# Shaping a nanobody against anthranilate synthase component 2

The target was aminodeoxychorismate/anthranilate synthase component 2, a bacterial protein, of which the sequence used here may represent a single domain. The binding site combined helical surface with several loops and part of a strand, and the binder was a nanobody (VHH).

Target sequence: MFLLIDNFDSFTFNLVQAFQQLGADPVVIRNDREKVLELAGSGELERVCLSPGPSNPQNAGFCLEFLARLPKEVPVLGVCLGHQTLGHFAGAPVKRAERIMHGKTSEVFHEGQSVFKGLPSPFTVCRYHSLIVPAEKAADRIEVTARTDQGEVMGLQYKDRPWHGVQFHPESILTPEGPKLLQNFLNIKG

Starting nanobody: EVQLVESGGGVVQPGRSLRLSCAASGFEIMTYFMHWVRQAPGKGLEWIGNIDLMEFANYNPSLKSLVTISRDDSTNTLYLQMNSLRAEDTAIYYCARKAIYADYGPDISYFDYWGKGTLVTVSS

Predicted starting complex, target first:
Amino acid sequence: MFLLIDNFDSFTFNLVQAFQQLGADPVVIRNDREKVLELAGSGELERVCLSPGPSNPQNAGFCLEFLARLPKEVPVLGVCLGHQTLGHFAGAPVKRAERIMHGKTSEVFHEGQSVFKGLPSPFTVCRYHSLIVPAEKAADRIEVTARTDQGEVMGLQYKDRPWHGVQFHPESILTPEGPKLLQNFLNIKG
Amino acid sequence: EVQLVESGGGVVQPGRSLRLSCAASGFEIMTYFMHWVRQAPGKGLEWIGNIDLMEFANYNPSLKSLVTISRDDSTNTLYLQMNSLRAEDTAIYYCARKAIYADYGPDISYFDYWGKGTLVTVSS
């Protein structure tokens, strides 16, 4: 099962469609359903996506408890709020960004690891966020995988499990290379 | 309503061990960075350490050989284990919650809820 946890986001439908266009079939469950916690311990999950959403990681329903129960080997992609939830779970701060972005684009630089494999560096991404995760503050557990030219963290990866986050929106039409990033995630074996 | 209630303080002889508890209600402790802080008589607040959501603990370097922080998510309780106690460890011990947007670090200006504290007196 590919589980997509819906954080009550208006863009969740676009993210589901983006995965479907790549041949994936995510099962969508809202973050406030106890079913997500049951699934974490079930052994049925092959991969997980945490959707964008409003607010902050503490108000993302069962997402943090789900991560605490999920087997380490199950691949995870966190998008926007999902990325921030992964950062918070690792012990990084989730704080107000210096640049608040509502439908604006940025150039993102990376070294081609994991979900960034084969993508140009830099590449254009769409951003919809007021919060940011300085993931280097939890460098013993996660690493920064992508940044803007101003040093804003745009991607993170856990050191001990296939858990990945991106602050930008790979499902947006303003992120033309987004489908390649999502395909890279689908290619990660658990 | 968010509450933090410390317990386990008292009079203890030098060289002994003591475990303090902090019972939390009104929130899930596993979703926040939880901290221990102490205040010795006539002194300022001294950060002891914290525990993160992955149960990694970080400690004040001057205290790290003395203390262990843990939590039990099923009882929503934070613990401070103290070993080889000395008279200088006499203090009021507080548990505290870090504010939602702050990092896991020791800056107490970002602690949004505090317990009332529990007094530990190390005396022969």
């Amino acid at each position: 099962m590919f589980l997509l946890i819906d954080n009550f986001d208006s863009f969740t439908f676009n993210l589901v469609q983006a995965f479907q266009q790549l041949g994936a079939d995510p099962v969508v469950i809202r973050n406030d359903r106890e079913k997500v916690l049951e699934l974490a311990g079930s052994g049925e999950l092959e991969r997980v996506c945490l959707s964008p959403g409003p607010s902050n990681p503490q108000n993302a329903g069962f997402c943090l408890e789900f991560l605490a129960r999920l087997p380490k080997e199950v691949p995870v992609l966190g998008v926007c709020l999902g990325h921030q939830t992964l950062g918070h779970f690792a012990g990084a701060p989730v704080k107000r960004a210096e640049r608040i972005m509502h439908g604006k684009t940025s150039e993102v630089f990376h070294e081609g690891q994991s979900v960034f494999k084969g993508l140009p560096s830099p590449f254009t991404v769409c951003r919809y966020h007021s919060l940011i995760v300085p993931a280097e503050k939890a460098a013993d557990r996660i690493e920064v995988t992508a940044r803007t030219d101003q040093g804003e963290v745009m991607g993170l990866q856990y050191k001990d499990r296939p858990w990945h986050g991106v602050q930008f929106h790979p499902e947006s039409i303003l992120t033309p290379e987004g489908p390649k990033l999502l395909q890279n995630f689908l290619n990660i074996k658990g | 309503e968010v509450q933090l209630v410390e317990s386990g303080g008292g009079v203890v002889q030098p060289g002994r061990s003591l475990r303090l508890s902090c019972a939390a209600s009104g929130f899930e402790i596993m979703t926040y960075f939880m901290h221990w802080v102490r205040q010795a008589p006539g002194k300022g607040l001294e950060w002891i350490g914290n525990i993160d959501l992955m149960e990694f603990a970080n400690y004040n370097p001057s205290l790290k050989s003395l203390v262990t922080i843990s939590r039990d998510d099923s009882t929503n309780t934070l613990y401070l284990q103290m070993n080889s106690l000395r008279a200088e460890d006499t203090a009021i011990y507080y548990c505290a919650r870090k504010a939602i947007y702050a990092d896991y670090g020791p800056d107490i200006s970002y602690f949004d809820y505090w317990g009332k504290g529990t007094l530990v007196t190390v005396s022969s």

Residues are numbered sequentially along each chain, without an antibody numbering scheme. All structures and changes in binding came from computation, not from experiment.

All three of the nanobody's binding loops initially met the target. CDR1 lay against target Q58, L64, E65, H88 and G91, while CDR2 reached across to F89, R141 and Y158. CDR3 touched target residues including N56, P93 and L131. Each step made one swap in the baseline, meaning the best design up to that point.

## The middle of CDR3

The first step, Y101G in CDR3, greatly improved predicted binding. The tyrosine had rested against target L131, whereas the glycine formed a backbone-to-backbone hydrogen bond with target V94. Binder Y104 gained a similar bond with target G91, although binder L53 lost contact with target H88, and binder I100 with target N56. Glycine permits backbone shapes that other residues disfavor, so it may have let CDR3 settle along the target's main chain. This variant became the baseline.

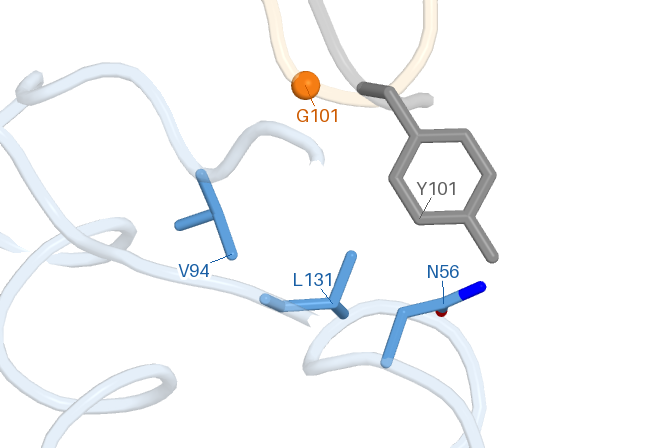
The Y101G swap, with the old side chain in gray, the new residue in orange, and target N56, V94 and L131 in blue. These views use one predicted model apiece and draw its polar contacts as dashes; some don't hold up in repeat predictions, and the text doesn't count them.

## CDR1 and CDR2 around the target helices

M54F, in CDR2, was computed to be unfavorable and was not kept. The methionine lay against target F89, R141 and Y158, and the phenylalanine retained those neighbors while also reaching R161. The added contact brought no net benefit, perhaps because a rigid ring adapted to this surface less well than a flexible chain.

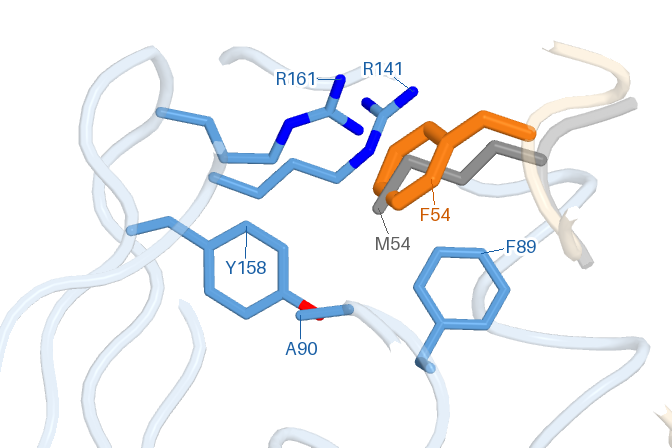
M54F beside target F89, A90, R141, Y158 and R161.

In CDR1, F33H underperformed the baseline in silico. Phenylalanine had packed against target H88 and G91, but histidine only grazed them. The smaller, more polar ring probably covered this patch less effectively. Renewed contact between binder L53 and target H88 did not compensate, and F33 stayed.

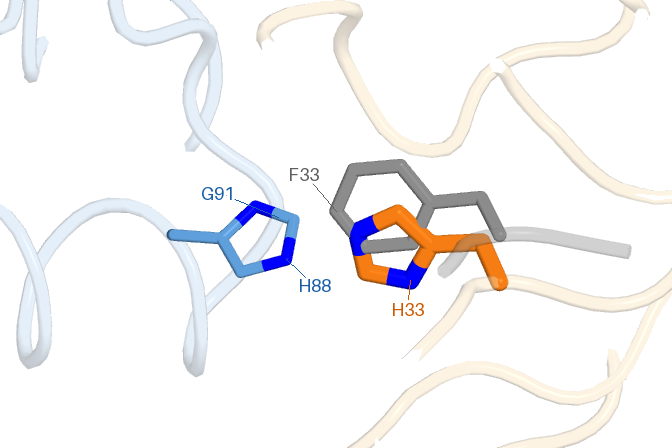
F33H with target H88 and G91.

Predicted binding was essentially unchanged by T31V, also in CDR1. Both residues leaned on target L64 and made a hydrogen bond from their backbone to target H88. Valine resembles threonine in size and branching, so the tie suggested that the hydroxyl group mattered little. The baseline kept its threonine.

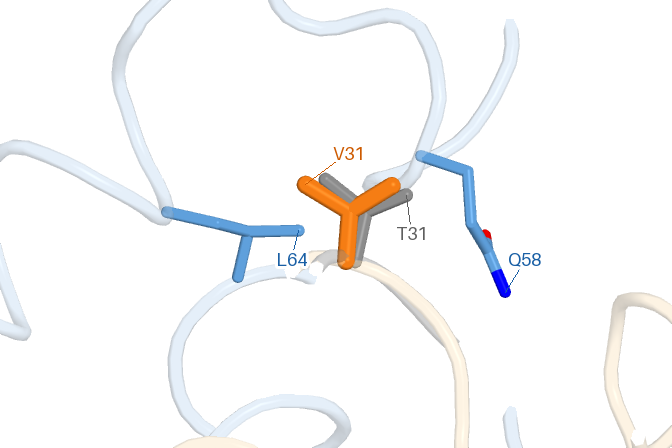
T31V near target Q58 and L64.

At the same position, T31I reduced predicted binding and was set aside. Isoleucine preserved both the packing against target L64 and the backbone bond to H88, so the contacts did not explain the decline. Since it is just one carbon larger than valine, a size limit was a plausible cause.

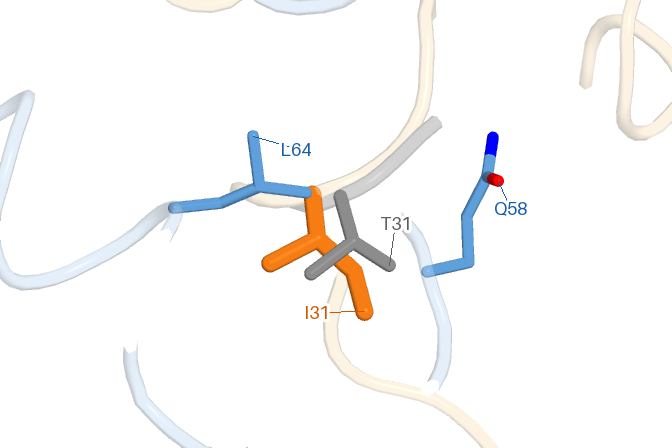
T31I near target Q58 and L64.

The neighboring CDR1 swap M30R was computed to be unfavorable. Methionine had lain across target L64 and E65, both in a helix. Arginine formed a salt bridge with E65 but gave up L64, while binder L53 again touched target H88. An exposed salt bridge competes with water, and this one apparently could not repay the loss of nonpolar packing. M30 was retained.

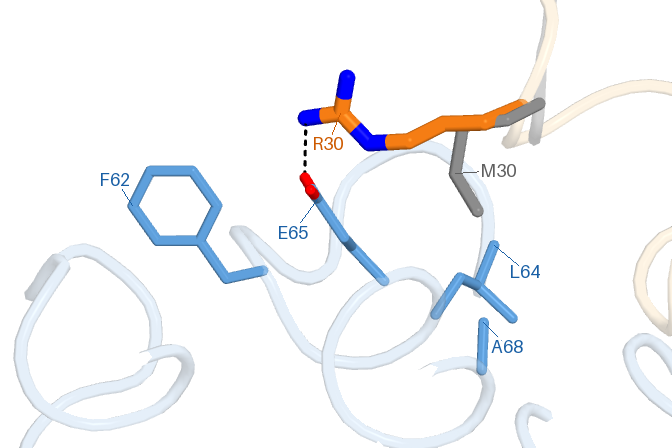
M30R with target F62, L64, E65 and A68.

Back in CDR2, M54W sharply reduced predicted binding and was rejected. Where methionine had fitted against target F89, R141 and Y158, the tryptophan variant could not be placed reliably on the target, leaving no new contacts to interpret. Taken with M54F, it suggested that larger rings were progressively harder to accommodate here.

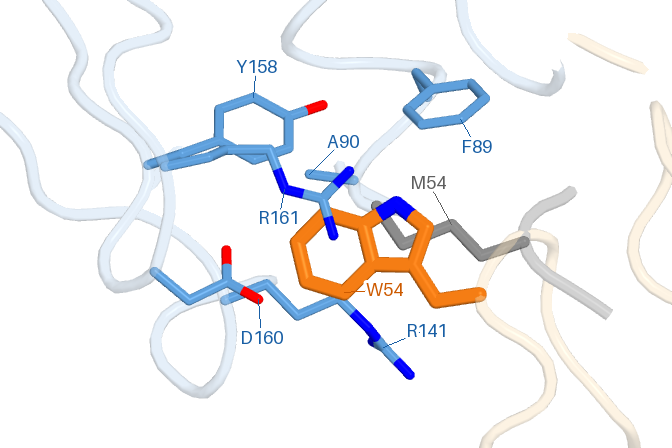
M54W with target F89, A90, R141, Y158, D160 and R161.

F56E, further along CDR2, performed about as well as the baseline in silico. The phenylalanine only brushed target R141, whereas glutamate formed a salt bridge with it. That arginine was already paired with binder D52, which may have limited the value of another acidic partner. The swap was not carried forward.

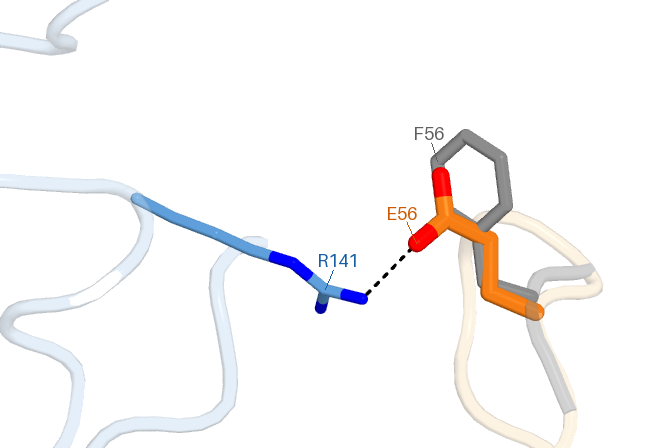
F56E beside target R141.

The CDR1 swap Y32W was computed to be roughly neutral. Tryptophan rested on target Q58 just as tyrosine had, and the larger ring found no additional partner. Either aromatic face seemed adequate for this loop residue, and Y32 remained.

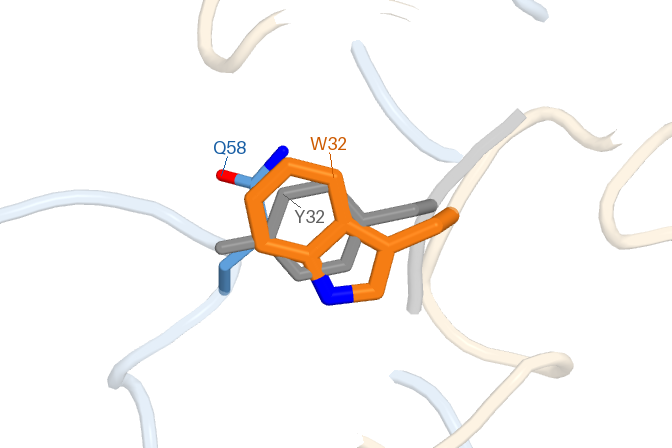
Y32W beside target Q58.

## CDR3 and the target loop around G91

I108F, in CDR3, underperformed in silico by a wide margin and was dropped. The isoleucine had no consistent contact with the target, yet with phenylalanine the model gave no trustworthy binding arrangement. Direct contacts could not account for this. One possibility was that I108 supported the shape of CDR3 and that a ring disturbed it.

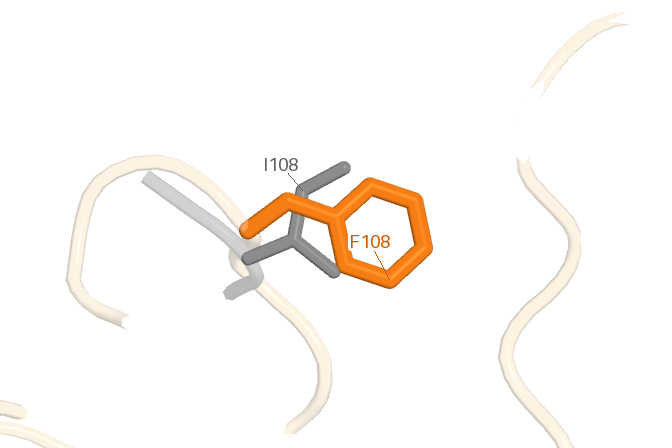
I108F, with the variant laid onto the earlier design's pose and no target residue close enough to be drawn.

D103M, in the same loop, was computed to be strongly unfavorable. Aspartate had sat against target P93, but the position of the methionine variant on the target was uncertain. Short polar side chains often stabilize turns, so the longer, nonpolar one may have unsettled the loop. The baseline kept D103.

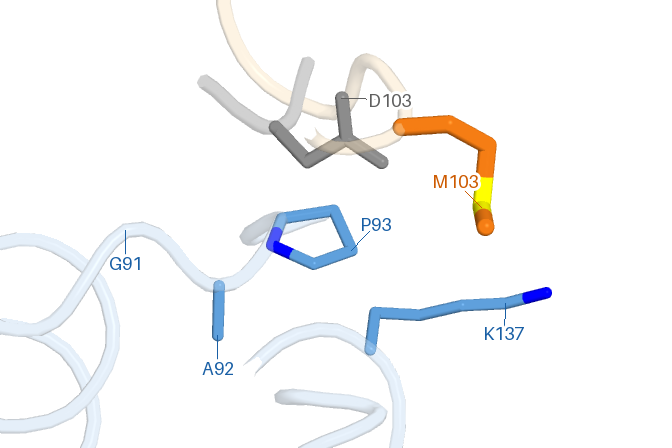
D103M, with the variant laid onto the earlier design's pose near target G91, A92, P93 and K137.

At the adjacent position, Y104S improved predicted binding. Serine maintained the backbone-to-backbone hydrogen bond and the packing with target G91, while the tyrosine's hydrogen bond to target D140 disappeared. The contacts alone did not explain the gain, although a small side chain may have let the two backbones meet with less strain. The baseline now carried Y101G+Y104S.

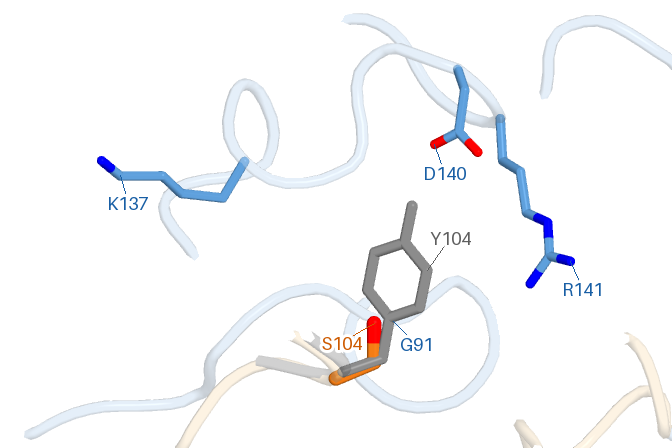
Y104S with target G91, K137, D140 and R141.

Predicted binding was reduced when the next step introduced D103G into CDR3. In place of aspartate's packing against target P93, glycine made only glancing contact with G91, A92 and P93. Binder F56 settled against target R141, and binder S104 gained a hydrogen bond to the backbone of target G91, but these did not offset the loss. D103 stayed, its short side chain apparently serving better than either methionine's or none.

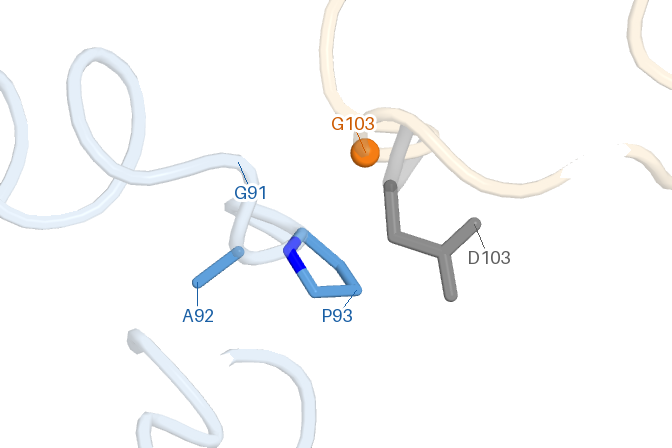
D103G alongside target G91, A92 and P93.

## The surface around target L64 and E65

E28K, in CDR1, outperformed the baseline in silico. The glutamate had placed a negative charge near target E65, which is also negative. Lysine instead packed against E65 and formed a salt bridge with it. The benefit probably came from replacing repulsion with attraction while leaving the nearby nonpolar contacts intact. The swap joined Y101G+Y104S in the baseline.

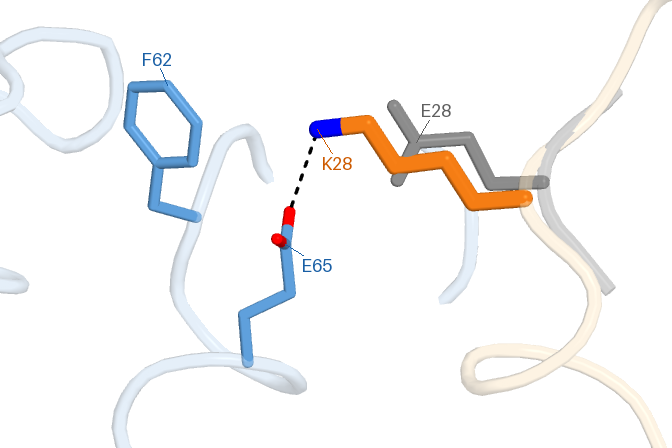
E28K near target F62 and E65.

The CDR2 swap L53M was computed to be highly unfavorable and was discarded. Leucine had contacted target L64 and F89, and methionine touched both as well as H88, but binder K28 lost its packing against target E65. These modest differences did not fully explain so large a decline. Leucine's compact, branched shape may have fitted between the helical residues in a way that an unbranched chain could not.

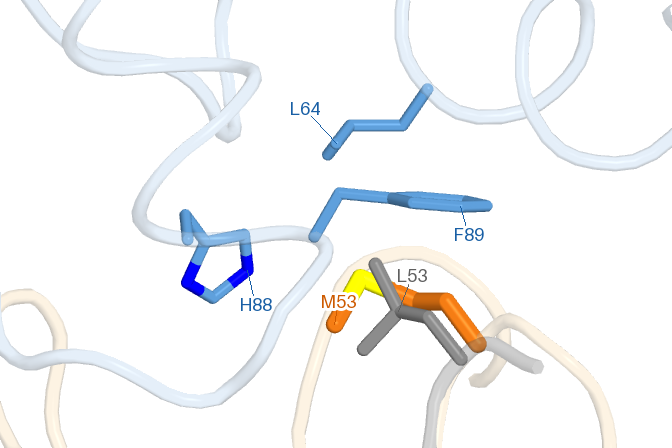
L53M among target L64, H88 and F89.

With M30K in CDR1, predicted binding was greatly reduced. The new lysine formed a salt bridge with target E65 but lacked methionine's contact with L64, and binder K28 lost both its packing and its salt bridge with E65. The two lysines appeared to compete for one acidic partner, while nonpolar packing was sacrificed as in M30R. Methionine remained in place.

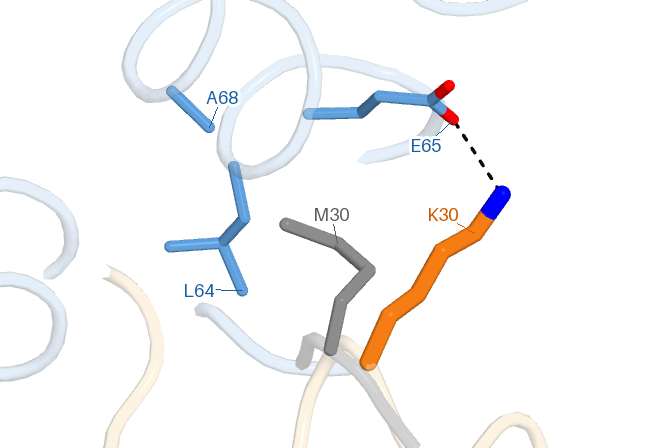
M30K with target L64, E65 and A68.

## The interface as a whole

The best design was Y101G+Y104S+E28K. It far outperformed the starting nanobody in silico, and its interface was modelled with confidence.

Final nanobody: EVQLVESGGGVVQPGRSLRLSCAASGFKIMTYFMHWVRQAPGKGLEWIGNIDLMEFANYNPSLKSLVTISRDDSTNTLYLQMNSLRAEDTAIYYCARKAIGADSGPDISYFDYWGKGTLVTVSS

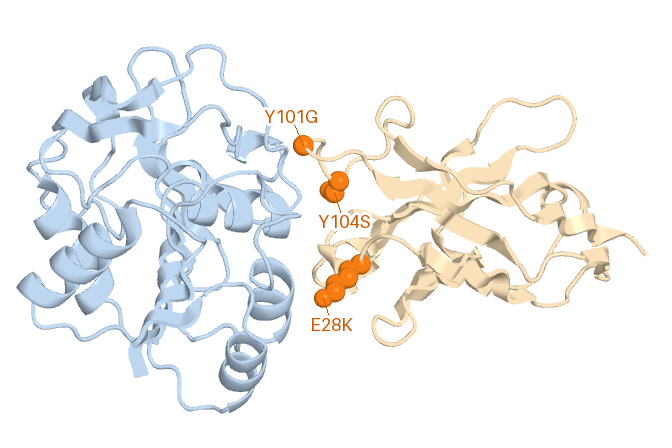
The whole final complex, with the target in pale blue, the binder in pale orange, and the side chains that differ from the start as orange spheres.

The predictions favored a binder that met the target's helices with well-fitted nonpolar side chains: M30 against target L64, F33 against H88, L53 against L64 and F89, and M54 against F89 and nearby Y158. Binder position 31 accepted a small branched residue, threonine or valine, and position 32 accepted tyrosine or tryptophan. Lysine at binder position 28 was favored opposite target E65. Binder D52 paired with target R141, though its contribution was never tested, and a further acid at position 56 added no predicted benefit.

In CDR3, the predictions favored small residues, G101 and S104, whose backbones hydrogen-bonded to target V94 and G91, along with retention of D103 and I108. They argued against aromatic rings at binder positions 54 and 108, isoleucine at 31, histidine at 33, methionine at 53, and a positive charge at 30 that traded nonpolar packing for a salt bridge.